The target was the PH domain of sterol 3-beta-glucosyltransferase from Saccharomyces cerevisiae.

Target sequence: SVKMSGNLNIRTKLIRSTRYWCVLKNHLFSMYTSSTELYFPVLTIDLREVQKIETQKHTLNGSATKTFKLYTDESTFKFNADSEFSAKSWVNALKKEQF

Starting binder sequence: MSVEDLSDEELKERAIEKLKEKGEDAYEEYIKIGSKAGEPPKDISEEEKKERMLRSLSKGPPNRKYLKKILRLD

The predicted pose of the binder on its target:
Amino acid sequence: SVKMSGNLNIRTKLIRSTRYWCVLKNHLFSMYTSSTELYFPVLTIDLREVQKIETQKHTLNGSATKTFKLYTDESTFKFNADSEFSAKSWVNALKKEQF
Amino acid sequence: MSVEDLSDEELKERAIEKLKEKGEDAYEEYIKIGSKAGEPPKDISEEEKKERMLRSLSKGPPNRKYLKKILRLD
Repeated sequence: SVKMSGNLNIRTKLIRSTRYWCVLKNHLFSMYTSSTELYFPVLTIDLREVQKIETQKHTLNGSATKTFKLYTDESTFKFNADSEFSAKSWVNALKKEQF
Repeated sequence: MSVEDLSDEELKERAIEKLKEKGEDAYEEYIKIGSKAGEPPKDISEEEKKERMLRSLSKGPPNRKYLKKILRLD
């Protein structure tokens, strides 16, 4: 069953983010263009292949804690949640499903 | 030229072309790679399924491991 779902903004270019409906199910973190089309993901990340999940702990402008990153051996994925609480909730859930 | 030398965008372009060539088999393999969080699409044509699959892949951020898995499909 789905462990967590919700909207996240995902960095797609240096200065551009796109908002996707993200779903955590089993070991898979999948992203969809809308919450009503949950069959054709735009991206799926197998969490067992993720080396590190971290939140950004400090910024000069004070908004850093809504951002988290997933590191793999070939790619880094950057996510912006709607709040610090949401970002922490996502990180906790993602870490639990790595195993 | 090895897939390791390709840029993220070149890998994405090749994965899209691979899926265009594979037809129905590629659609099923794409679904196996992705999360099946919802119900299968309703009565839509195989051509529309392929178009939706390609549009989703084209719009997504590049993931080199995922793109390489697509490139390895038979």

All structures and binding effects below were computed rather than measured, and could be mistaken.

The first step made G38D+P62Y in the binder's loops. The starting design had no reliably modelled position on the target, so neither original residue had assignable contacts. Bearing these substitutions, the binder was predicted to bind less strongly. Its placement remained uncertain, leaving no contacts to explain the decline, and the starting design stayed the incumbent.

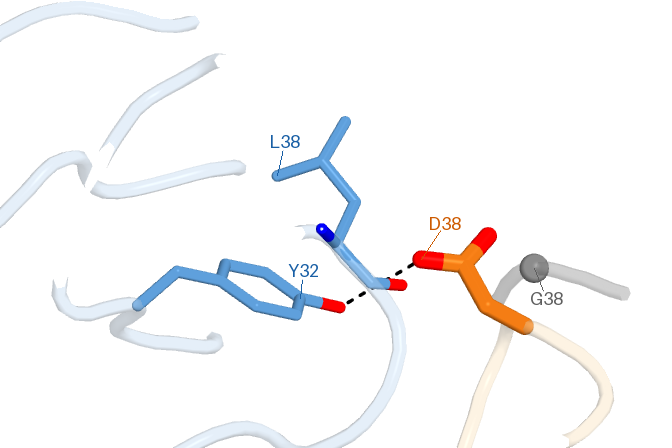
Binder G38D near target Y32 and L38, with the old binder overlaid on the new pose; in close-ups, old side chains are gray, new ones orange and target residues blue. Each close-up shows one of several predicted models, with close polar atoms joined by dashes; the description keeps to bonds found in a majority of the models.

Step 2 introduced S35I+N63K at two loop positions whose partners were likewise unknown. The predicted outcome was a loss of binding. Neither the hydrophobic isoleucine nor the cationic lysine could be located reliably against the target, and both were discarded.

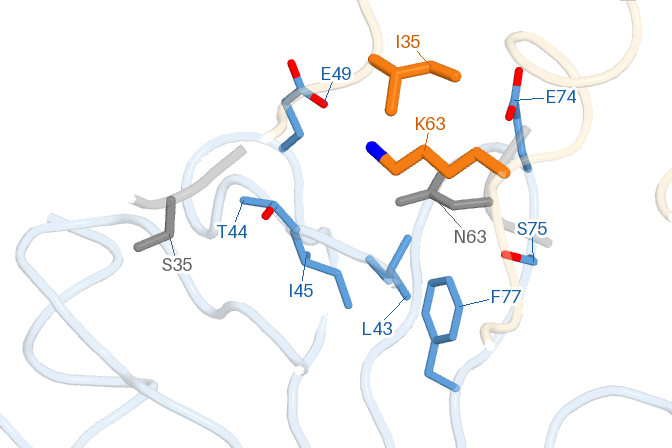
Binder S35I and N63K, shown with target L43, T44, E49, E74 and F77.

Step 3 combined P41F in a loop with R52H in helix 3, again without known prior contacts. Versus the incumbent, the variant was predicted to bind worse and was dropped. It gave up a rigid proline and a positive charge, but no dependable complex emerged to show whether either mattered.

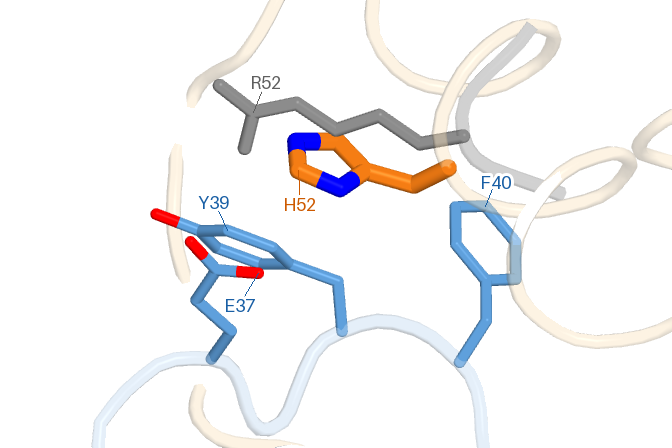
Binder R52H beside target E37, Y39 and F40.

Step 4 paired E39L in a loop with K65H in helix 4, replacing charged residues with no established partners. With this variant, binding was expected to decrease relative to the incumbent. The binding mode was still unresolved, so the cause was unclear, and the starting sequence was retained.

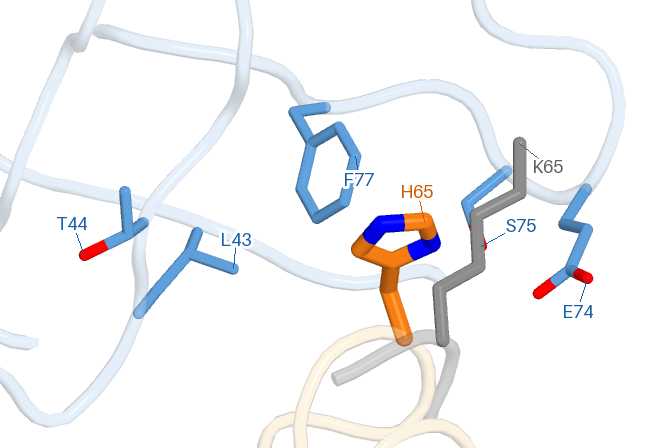
Binder K65H near target L43, T44, E74 and F77, with the old binder overlaid on the new pose.

Step 5 made the single substitution K36R, at a loop lysine whose contacts were undefined. K36R in the binder was expected to raise affinity for the target, and the variant became the incumbent. The complex could now be modelled with confidence, with R36 lying against target Y39 and making a backbone hydrogen bond to target K25. Arginine keeps the charge of lysine but ends in a flat group suited to aromatic rings, which may have helped settle the loop in this pose.

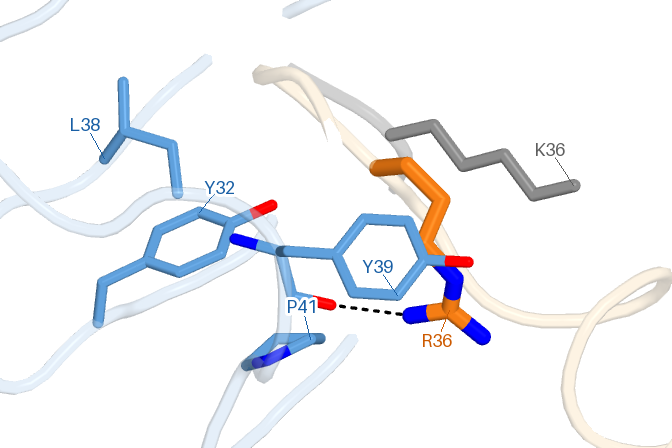
Binder K36R with target Y32, L38, Y39 and P41.

Step 6 tested A37S+E39L+R64Y. Binder A37 nestled among target V23, Y32 and L38, with backbone hydrogen bonds to Y32 and L38. Binder E39 grazed target Y39, and R64 in helix 4 formed a salt bridge with target E74. Bearing these substitutions, the binder was predicted to bind far less strongly and was rejected. It no longer had a credible placement. A hydroxyl in the greasy site around position 37 and the removal of the charge facing E74 were both plausible causes.

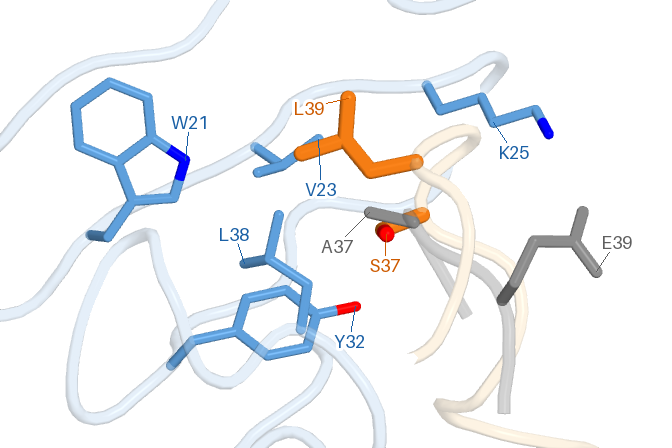
Binder A37S and E39L with target W21, V23, K25, Y32 and L38.

Step 7 made K49L+R64F. Binder K49, in helix 3, rested against target F40, while R64 paired with target E74. The predicted outcome was a large loss of binding, and the incumbent stood. No new contacts could be trusted. As in the previous step, an aromatic ring at position 64 could not replace the attraction to a carboxylate, although the effect of K49L was not separated out.

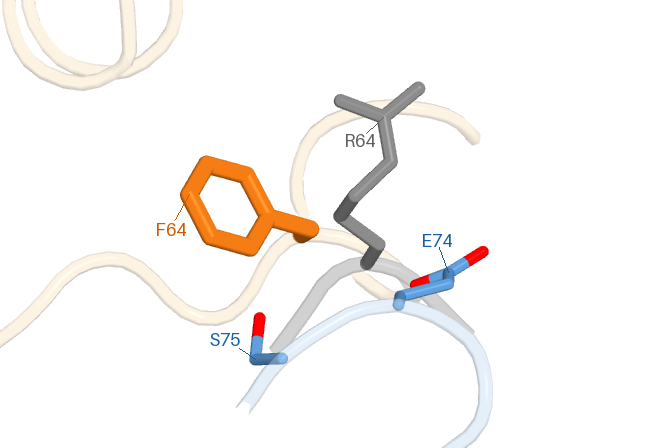
Binder R64F beside target E74 and S75.

Step 8 introduced P41R alone, at a binder loop proline that lay against target Y39 and F40. Versus the incumbent, P41R was predicted to bind far worse and was discarded. The model lost its defined binding mode. Proline probably both stiffened the loop and offered a compact nonpolar surface to the aromatic rings, roles that a long, flexible, charged side chain fills poorly.

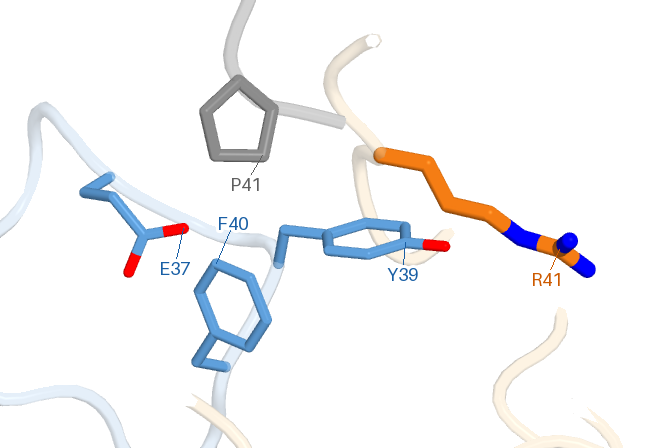
Binder P41R with target E37, Y39 and F40, the variant overlaid on the earlier design's pose.

Step 9 combined the loop substitutions E4I+S35D+P40H. Binder E4 sat close to the like charge of target E74, S35 touched target L28 and made a backbone hydrogen bond to target Y32, and P40 contacted target Y39. With this variant, binding was expected to fall sharply, so it was set aside. Its position on the target was uncertain. Any relief of repulsion at position 4 may have been outweighed by placing a charge beside L28 or a polar ring beside Y39.

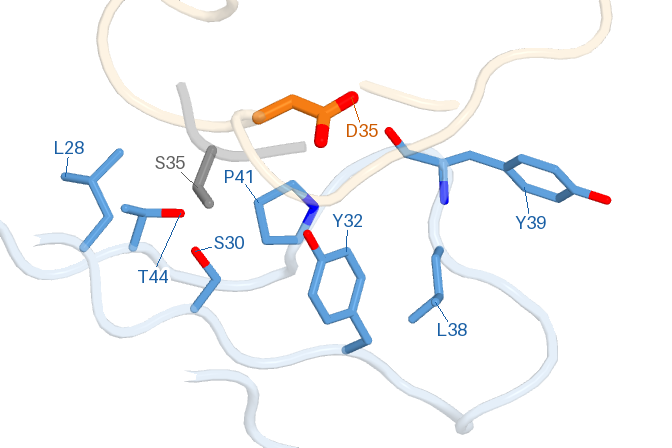
Binder S35D with target L28, S30, Y32 and T44.

Step 10 made V3I+Y66L, near the N-terminus and in helix 4, where neither residue touched the target consistently. The pair was expected to raise affinity and was carried forward. Binder I3 still had no stable partner and L66 only brushed target T44, while binder K49 and M53 lost contact with target F40. These contacts did not account for the gain.

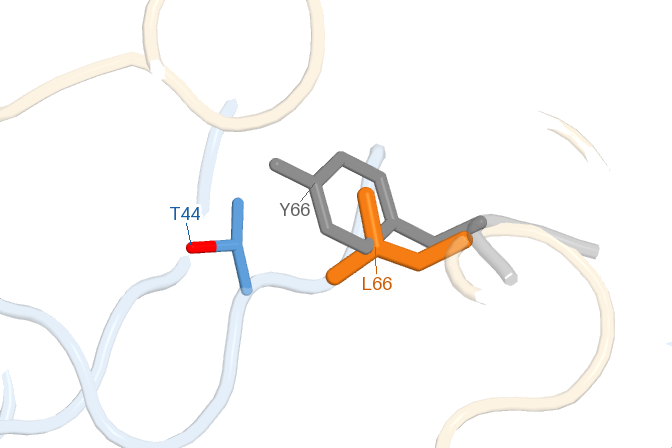
Binder Y66L beside target T44.

Step 11 tested R36M+G38W. In the incumbent, R36 lay against target Y39, and the main chain of G38 was hydrogen-bonded to that of target L38. Bearing these substitutions, the binder was predicted to bind far less strongly, and neither was kept. M36 touched target P41, W38 spread across target V2, V23, K25, L38 and Y39, and binder K65 reached target E74. However, the main-chain bond at position 38 disappeared, and binder A37 lost its hold on target V23 and Y32. The bulky tryptophan may have dislodged a closely fitted loop, though the lost charge at position 36 could also have contributed.

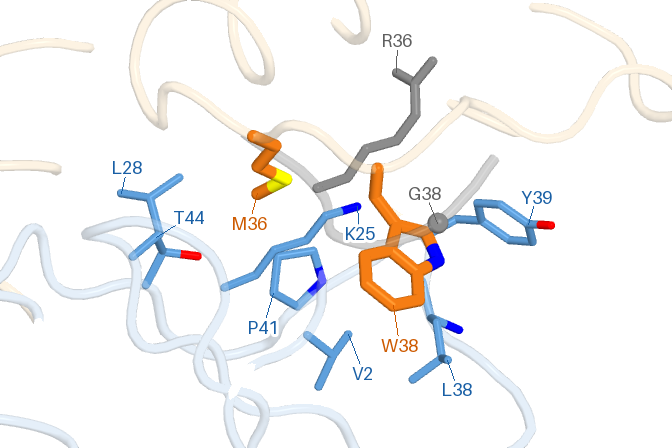
Binder R36M and G38W with target V2, K25, L38, Y39 and P41, the old binder overlaid on the new pose.

Step 12 made the loop substitutions P40I+N63D. Binder P40 contacted target Y39, while N63 leaned on target F77 and hydrogen-bonded to the backbone of target T44. The predicted outcome was a gain in binding, and this variant became the incumbent. The pose shifted: I40 now met target F40, as did binder I44, and D63 stayed against F77 without the hydrogen bond. Binder R36 moved from target Y39 to L28, and K59 gained a backbone hydrogen bond to target Y20. Binder Y27 lost its bond to the backbone of target Y39, and A37 left target V23. Better hydrophobic coverage of F40 was a likely benefit, but neither substitution was tested alone.

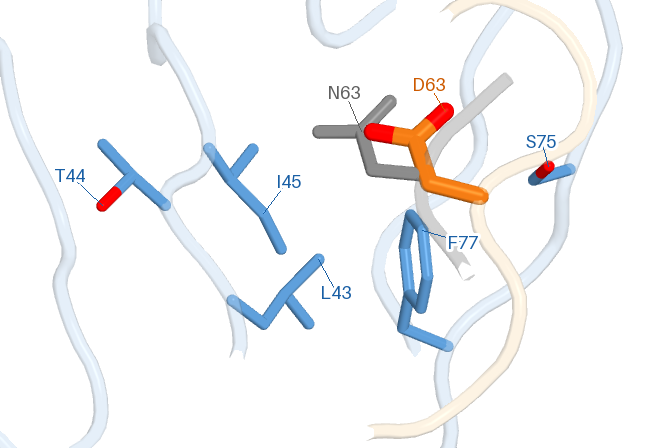
Binder N63D with target L43, T44, I45, S75 and F77.

Step 13 combined E9L+R52D+K68V, all in helices. Binder E9 lightly touched target K13, R52 lay along target F40, and K68 formed a salt bridge with target E74. Versus the incumbent, the variant was predicted to bind far worse and was dropped. It could not be placed reliably. Valine could not maintain the salt bridge, and aspartate offered a short, charged side chain where the long arginine had covered a ring, so either might have been responsible.

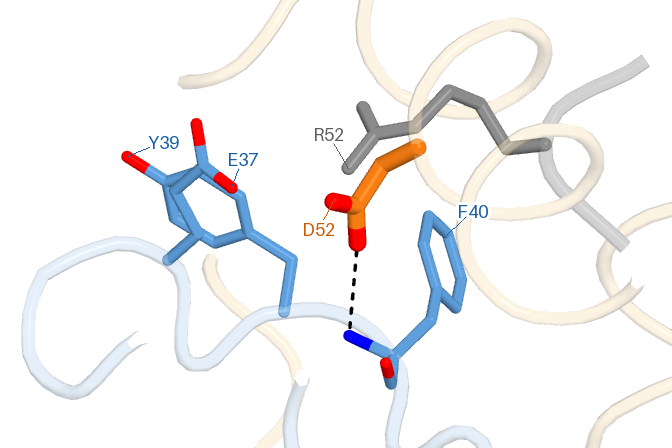
Binder R52D with target E37, Y39 and F40.

Step 14 introduced R36V+E39F+P41I. By now binder R36 touched target L28 and T44, with a backbone hydrogen bond to T44 and a salt bridge to target D46. Binder E39 and P41 both contacted target Y39. With this variant, binding was expected to decrease greatly, and the incumbent was kept. No convincing complex remained. Making the loop more hydrophobic apparently did not compensate for losing its positive charge, its proline, or both.

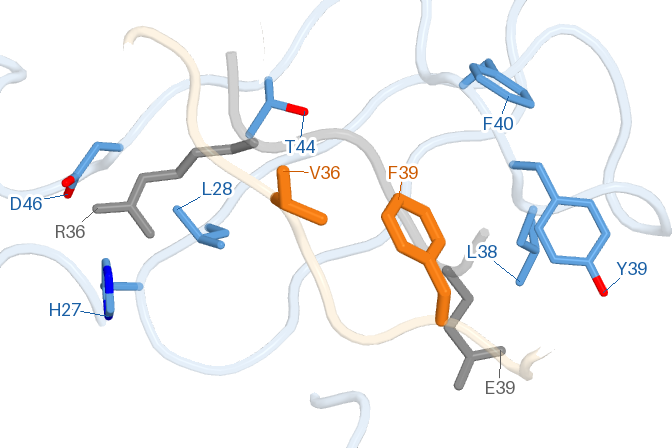
Binder R36V and E39F with target L28, Y39, T44 and D46, the variant overlaid on the earlier design's pose.

Step 15 made D25E+K59E. Binder D25, in helix 2, had no persistent target contact, and K59, in helix 3, made a backbone hydrogen bond to target Y20. The pair was expected to lower affinity substantially and was rejected. E25 remained without a partner, E59 preserved the bond, and binder D63 gained contact with target L43. Binder S56, however, lost both its packing against target F40 and its hydrogen bond to that residue's backbone. The charge reversal may have disturbed the seating of helix 3, although the contacts explained a loss of this size only in part.

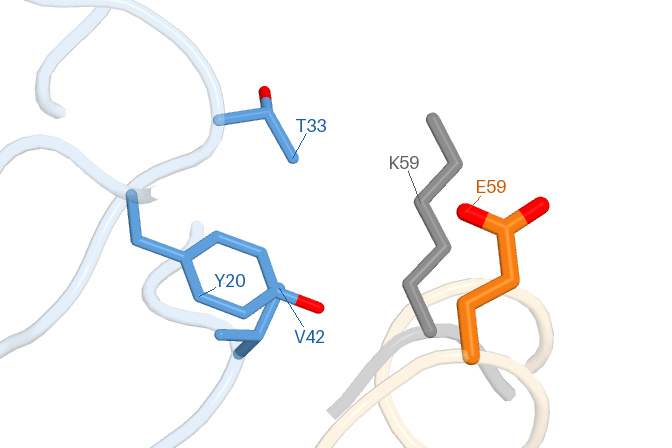
Binder K59E with target Y20, T33 and V42.

Step 16 tested S35G+R36K+S56A. Binder S35 skimmed target T44, and R36 engaged target L28, T44 and D46. Binder S56, in helix 3, sat against target F40 and V42 and hydrogen-bonded to the F40 backbone. Bearing these substitutions, the binder was predicted to bind more strongly, and all were kept. G35 had no lasting contact, K36 retained only the packing against T44, and A56 still fitted against F40 and V42. Binder G38 gained a main-chain hydrogen bond with target Y39, while binder Y27 and I44 left F40. Alanine suits both a helix and a nonpolar surface, and glycine may have let the loop adjust, but their contributions were not separable. The serine hydrogen bond and the D46 salt bridge both appeared dispensable in this combination.

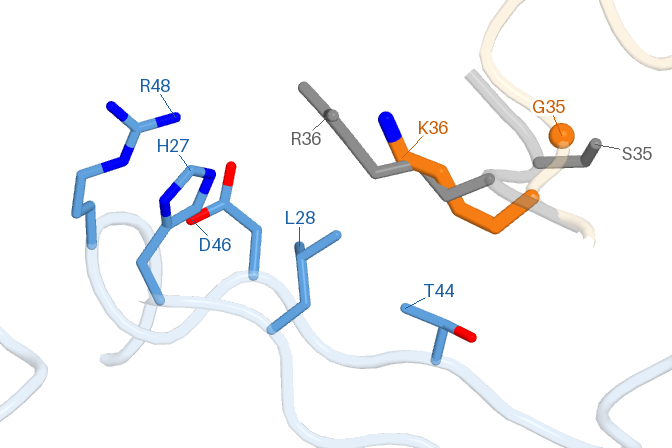
Binder S35G and R36K with target H27, L28, T44, D46 and R48.

This last incumbent was the best design overall, with a confidently modelled interface and far better predicted binding than the start. It carried V3I+S35G+P40I+S56A+N63D+Y66L, position 36 having returned to lysine.

Final binder sequence: MSIEDLSDEELKERAIEKLKEKGEDAYEEYIKIGGKAGEIPKDISEEEKKERMLRALSKGPPDRKLLKKILRLD

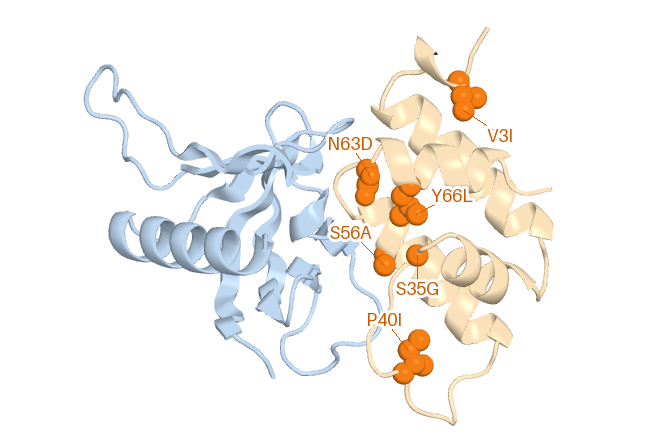
The final complex, with the target in pale blue, the binder in pale orange and side chains that differ from the start as orange spheres.

Taken together, the predictions favored nonpolar coverage of target Y39, F40 and V42, supplied by binder I40, P41 and A56 and the long side chains of K49 and R52. Binder P61, which was never varied, covered target I10, T12, L43 and F77, with D63 also against F77. Positive side chains suited the acidic sites, with R52 at target E37 and R64 and K68 at target E74. Backbone hydrogen bonds tied binder G38 to target Y39, K59 to Y20 and R64 to S75. Position 36 was lysine or arginine in every favored design, with the preference apparently depending on its surroundings.

The predictions argued most directly against arginine in place of binder P41. On weaker evidence from combined substitutions, they also disfavored larger residues at binder position 38, hydrophobic residues at 36, acidic residues at 35, 52 or 59, and removal of the positive charges facing target E74.